Reading a nanobody interface on a bacterial DUF5405 protein

The surface this nanobody covers on its target, a bacterial DUF5405 domain-containing protein, combines a helical face, strands bearing basic side chains, and loops rich in acidic ones. All structures and outcomes here are computed rather than measured, with each sequence change judged by how a prediction model rates the interface.

Target sequence: MLDMKIEDYRITSDSRNIVLSKVRRDEEGNIRYTEAKEESRADIGYFQTISSCLKAIQRDYVLSEERTIKSIIEYKKALENITRQFEQACEIEEEK

Starting nanobody: QVQLQESGGGLEQAGDSLRLSCAASGLTFSINSFGWFRQAPGKEREFVAYISSIGGRAYYTNSVKGRFTISRDNAKNTVYLQMNSLKPEDTAVYYCARESLRPSRSPDEAYDYWGQGTQVTVSS

This is the structural model for those sequences.
Amino acid sequence: MLDMKIEDYRITSDSRNIVLSKVRRDEEGNIRYTEAKEESRADIGYFQTISSCLKAIQRDYVLSEERTIKSIIEYKKALENITRQFEQACEIEEEK
Amino acid sequence: QVQLQESGGGLEQAGDSLRLSCAASGLTFSINSFGWFRQAPGKEREFVAYISSIGGRAYYTNSVKGRFTISRDNAKNTVYLQMNSLKPEDTAVYYCARESLRPSRSPDEAYDYWGQGTQVTVSS
Repeated sequence: MLDMKIEDYRITSDSRNIVLSKVRRDEEGNIRYTEAKEESRADIGYFQTISSCLKAIQRDYVLSEERTIKSIIEYKKALENITRQFEQACEIEEEK
Repeated sequence: QVQLQESGGGLEQAGDSLRLSCAASGLTFSINSFGWFRQAPGKEREFVAYISSIGGRAYYTNSVKGRFTISRDNAKNTVYLQMNSLKPEDTAVYYCARESLRPSRSPDEAYDYWGQGTQVTVSS
């Protein structure tokens, strides 16, 4: 069962899908937790592959930022960062 | 090994400015997010500021908004806290911490590596 972290995004799985969700934060930026001691999350998408999920993260990051991505350089840096965080998350998951 | 080392603390007067640094090693700096925390004598450690890896998003506790600025320099693997308009209430040991790369189960597990701290003292 996946439980991977990329910034505020979480990638989990159920019996049919890869589930993309985003943690909820308070006004000071702290992650909110449920009574069950889990991160409070809002589902934002369901995918059949990790590749399509990562593309959705890239798109959501651009759309949900308060500022507009203004250059191809900024977009490329964001894509590279997301990819490296995914690689790191996979290494952590394999260690479990 | 991930290691965080704070520096730049000292004795200042109210109204002065001070810049703290947090040098990070043993990690891929650009994909990590960091926080600054502080602990005054006899009090619980409290959140001060946070900076994300992507886009440089920053959050601040209410008492420091407009006075403190968190920043990062990926080329130097360093996180900064610029503290302006210092007040005696800012007196504390300041800690840098790395936000865990794993989803956390509680606020206590949100940060997994901590520096040793740097003392900031502000006199009136």

Numbering is sequential along each chain, with no antibody scheme applied. Substitutions are always in the binder, and each mutant is compared with the parent sequence, meaning the best design up to that point.

1. S100V alters a CDR3 serine whose backbone hydrogen-bonds to target Lys5. The substitution is predicted to be neutral, and the parent sequence stays. Valine keeps the same bond, as a main-chain contact need not depend on the side chain.

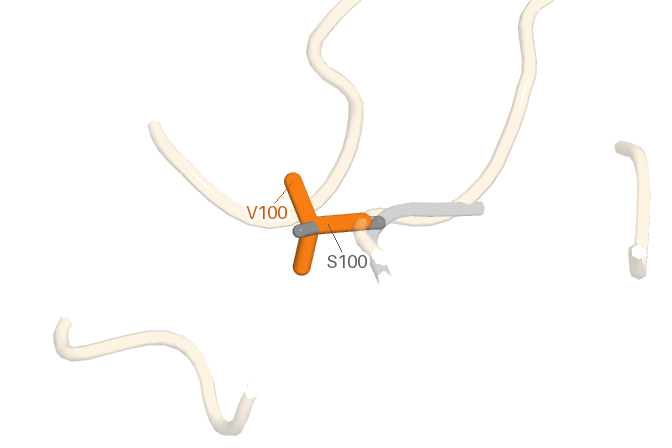
S100V, with no target residue near enough to draw; close-ups show the old side chain in gray, the new in orange and target residues in blue. Only one of the repeated predictions is pictured each time, with dashes for its possible hydrogen bonds; the text follows the consensus of the predictions, so the two can differ.

2. Y50W replaces a CDR2 tyrosine lying against target Arg25. The modelled interface improves, and this mutant becomes the parent sequence. Tryptophan keeps the contact, and its broader ring may offer the arginine a better surface, although binder Ser53 loses a backbone hydrogen bond to target Glu7.

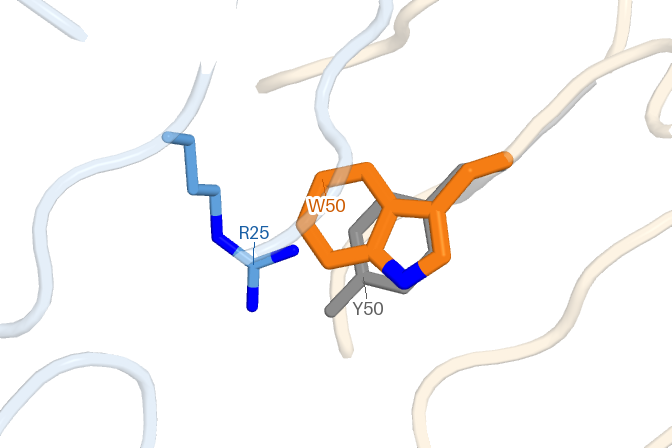
Y50W beside target Arg25.

3. P103T changes a CDR3 proline nestled against target Asp3, Lys5 and Arg10. It is expected to reduce affinity sharply. Threonine hydrogen-bonds to Asp3 and still meets Arg10, but leaves Lys5, while binder Leu101 and Ser106 lose contacts with target Ile92 and Tyr33. The proline ring probably both fills this spot and shapes the loop.

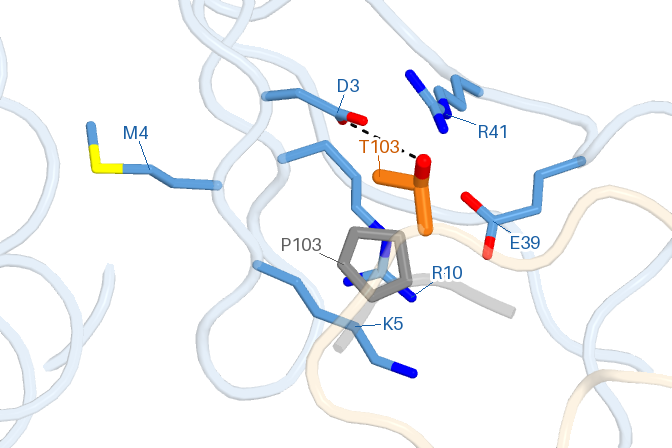
P103T among target Asp3, Lys5 and Arg10.

4. P103G takes the same proline, with its contacts to target Asp3, Lys5 and Arg10, down to glycine. The prediction is strongly deleterious. No reliable binding arrangement emerges, which fits a need for the ring's bulk and stiffness, since glycine supplies neither.

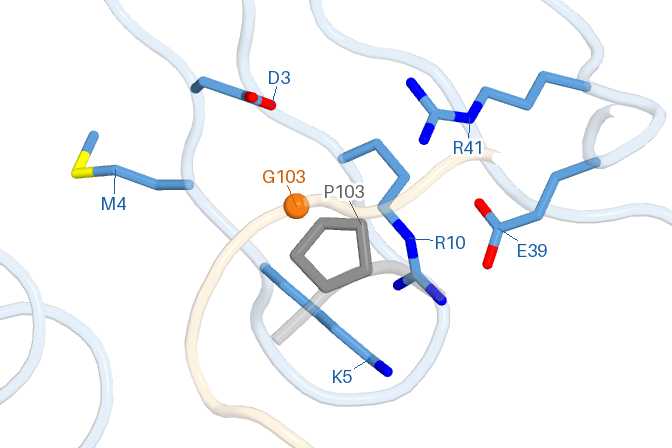
P103G with target Asp3, Lys5 and Arg10.

5. R57S substitutes a CDR2 arginine that forms salt bridges with target Glu7, Asp8 and Glu66, despite lying near the like charge of target Arg25. The modelled interface deteriorates badly. The model cannot place this mutant with confidence, presumably because a short, neutral serine cannot pair with the acidic cluster.

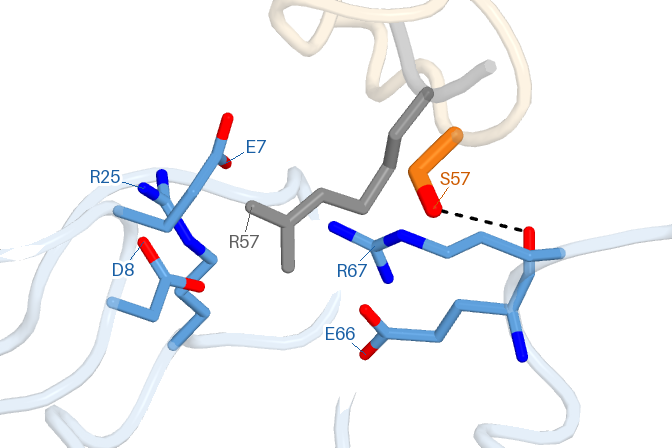
R57S near target Glu7, Asp8, Arg25 and Glu66.

6. L101P/P103T changes both the CDR3 leucine resting on target Gln88 and Ile92 and the proline against target Asp3, Lys5 and Arg10. A large drop in affinity is predicted. Both new residues only graze the target, and binder Ser30 and Thr61 lose hydrogen bonds. P103T already fares poorly alone, so the effect of L101P remains unclear.

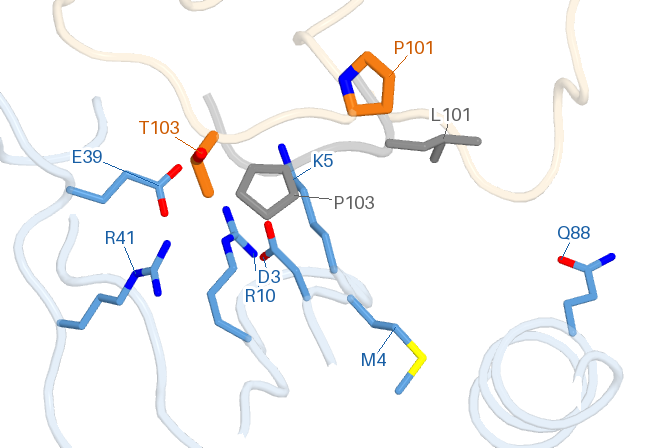
L101P/P103T, with target residues including Lys5, Arg10 and Gln88.

7. W50P/R102I replaces the tryptophan against target Arg25 and a CDR3 arginine that touches target Ile92 and pairs with Glu95. The combination is predicted to be highly deleterious. Its placement on the target is too uncertain to read contacts from. Losing the aromatic face, losing the charge or putting proline into a strand could each contribute.

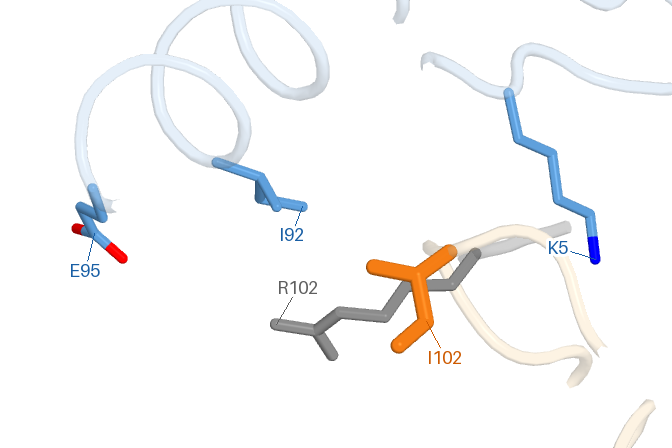
The R102I substitution near target Lys5, Ile92 and Glu95.

8. S30D alters a CDR1 serine that hydrogen-bonds to target Arg84 and, through its backbone, to target Asn81. It is expected to enhance affinity greatly and is carried into the parent sequence. Aspartate keeps the backbone bond and forms a salt bridge with Arg84, the likely source of the gain. Elsewhere, binder Asn62 picks up target Glu28, while binder Arg57 and Glu99 lose salt bridges to target Glu66 and Arg25.

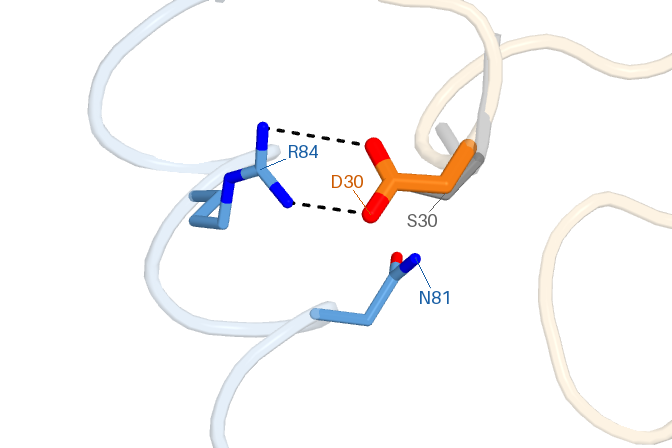
S30D beside target Asn81 and Arg84.

9. D30N turns that aspartate, paired with target Arg84, into its neutral amide. The modelled interface deteriorates steeply. The backbone bond to target Asn81 survives, but the salt bridge goes, as does the contact between binder Trp50 and target Arg25. Because the two side chains are so alike in shape, charge appears to be what matters.

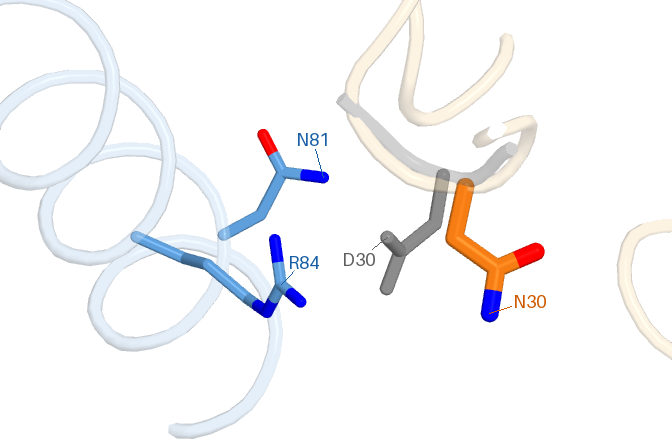
D30N beside target Asn81 and Arg84.

10. P107D replaces a CDR3 proline that leans on target Tyr33. This mutant is expected to reduce affinity. Aspartate still touches the tyrosine and even adds a hydrogen bond, but binder Trp50 loses target Arg25. The local contacts do not explain the result, though a negative charge may be unwelcome beside an already acidic target loop.

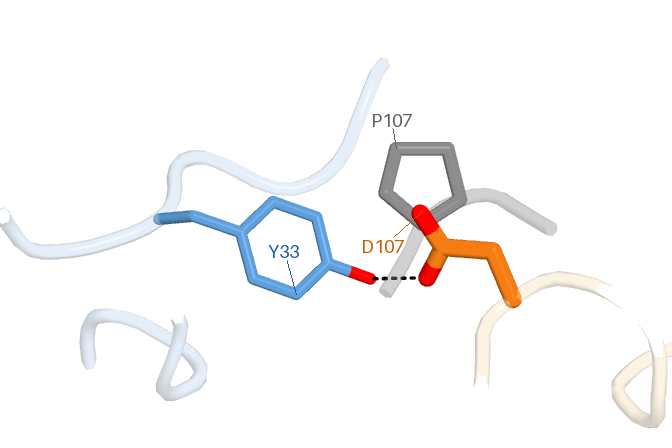
P107D next to target Tyr33.

11. R57F/S104N exchanges the arginine now bridging target Glu7, Asp8 and Glu65, along with a CDR3 serine hydrogen-bonded to target Tyr33. The pair is predicted to be severely deleterious. Phenylalanine merely rests against target Glu66, and asparagine makes only glancing contacts. The lost salt bridges echo R57S, but S104N may share the responsibility.

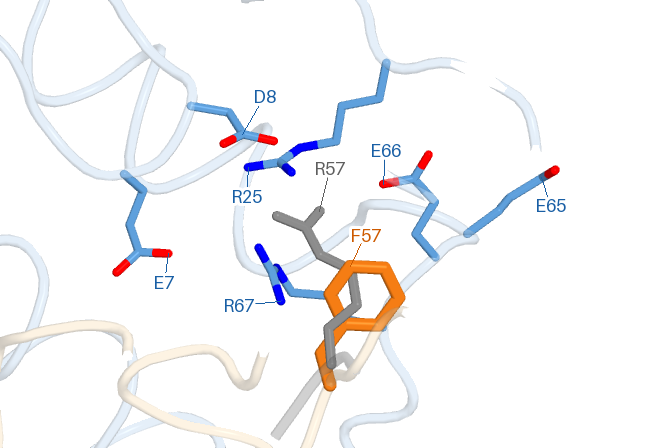
The R57F substitution near target Glu7, Asp8, Glu65 and Glu66.

12. S52E changes a CDR2 serine that only brushes target Glu7. Predicted affinity falls considerably. Glutamate reaches target Tyr61 and forms a salt bridge with target Arg67, but it also sits close to Glu7. Repulsion there, or crowding by the longer side chain, may outweigh the new pairing.

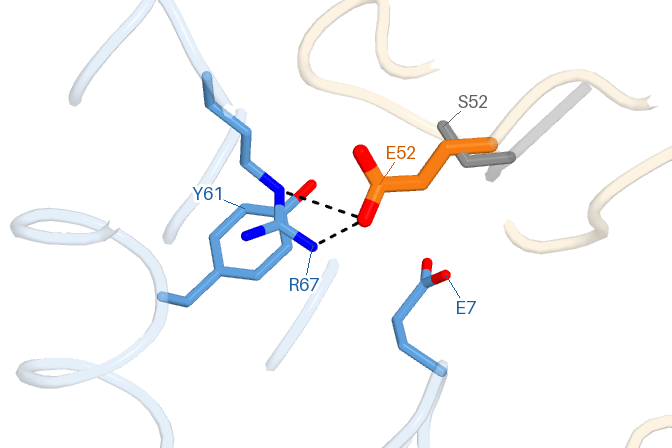
S52E among target Glu7, Tyr61 and Arg67.

13. P107K returns to the proline on target Tyr33. The modelled interface is essentially unchanged, so the parent sequence is retained. Lysine also lies along the tyrosine, while binder Glu99 regains target Arg25 and binder Asn62 loses target Glu28. Proline thus seems dispensable here, suggesting that the trouble with P107D lies in aspartate itself.

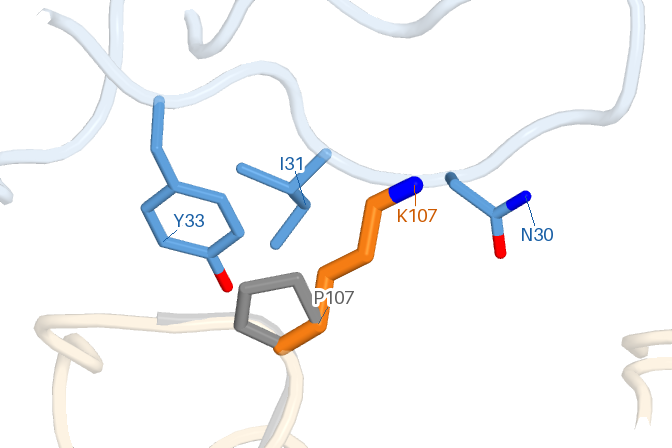
P107K with target Asn30, Ile31 and Tyr33.

14. R102Y substitutes the arginine that contacts target Ile92 and pairs with Glu95. It is expected to reduce affinity substantially. Tyrosine keeps Ile92 but cannot form the salt bridge, and binder Leu101 slips off target Gln88. Nonpolar contact alone is apparently not enough at this position.

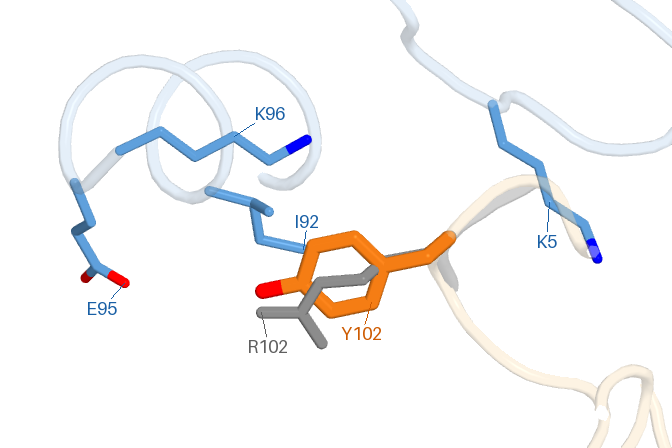
R102Y near target Ile92, Glu95 and Lys96.

15. I54K replaces a CDR2 isoleucine tucked among target Glu7, Tyr61, Ala78, Asn81 and Ile82. The modelled interface deteriorates drastically. No dependable complex is predicted, plausibly because burying a charge in this partly hydrophobic pocket is costly even with a glutamate nearby.

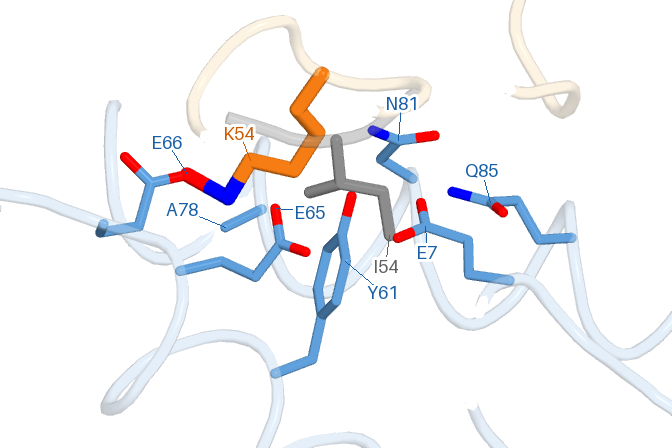
I54K with target residues including Glu7, Tyr61, Ala78 and Asn81.

16. L101I/S106G changes two CDR3 residues, a leucine now resting on target Gln88 and a serine that skims target Tyr33. Together they are predicted to be beneficial, and both are kept. Isoleucine contacts target Gln88 and Ile92, and the glycine backbone hydrogen-bonds to target Tyr33 and the main chain of Lys37. Binder Glu99 and Ser104 also gain polar contacts with target Arg25 and Glu39. Glycine may let the loop settle closer, but neither substitution is tested alone.

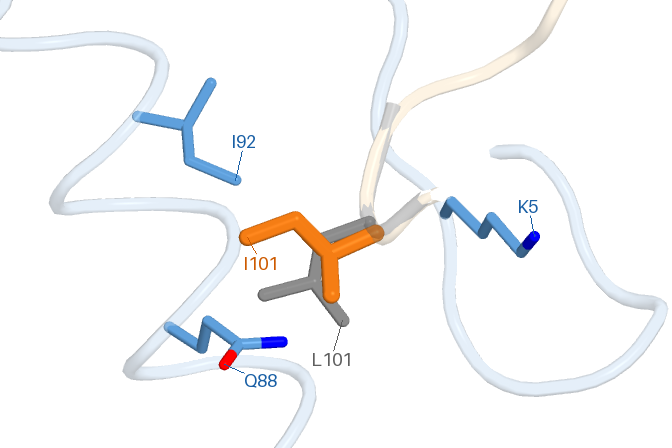
The L101I substitution near target Lys5, Gln88 and Ile92.

The best design overall carries S30D/Y50W/L101I/S106G. Its modelled interface is confident and far better than that of the starting nanobody.

Final nanobody: QVQLQESGGGLEQAGDSLRLSCAASGLTFDINSFGWFRQAPGKEREFVAWISSIGGRAYYTNSVKGRFTISRDNAKNTVYLQMNSLKPEDTAVYYCARESIRPSRGPDEAYDYWGQGTQVTVSS

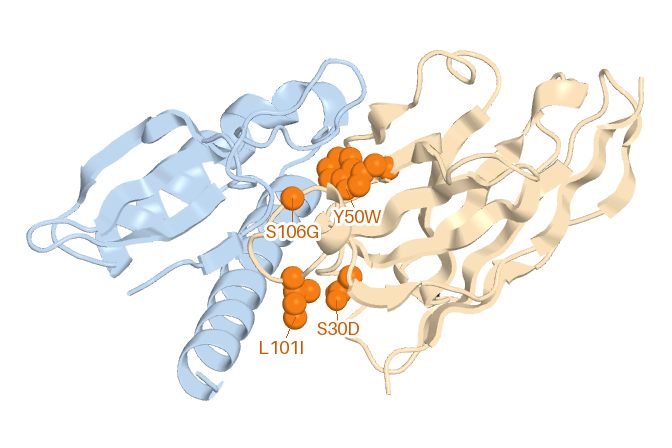
The final complex, with the target in pale blue, the binder in pale orange and side chains that differ from the start as orange spheres.

For this target, the predictions favor well-placed charges: aspartate at binder position 30 facing target Arg84, and arginine at 57 facing the acidic cluster around target Asp8. Arginine is also preferred at 102, although its salt bridge to target Glu95 is absent from the final model.

They also favor close-fitting side chains: tryptophan at binder position 50 against target Arg25, isoleucine at 54 between target Tyr61 and Ala78, and proline at 103 against target Asp3, Lys5 and Arg10. Ile101 and Gly106 are supported as a pair, while binder position 100 tolerates valine and 107 tolerates lysine.

The predictions argue against neutralizing binder positions 30, 57 or 102, replacing Pro103, burying lysine at 54, or adding an acid at 52 or 107. An extra hydrogen bond or salt bridge is not enough to recommend a substitution, since several mutants gain one and still give a poorer modelled interface.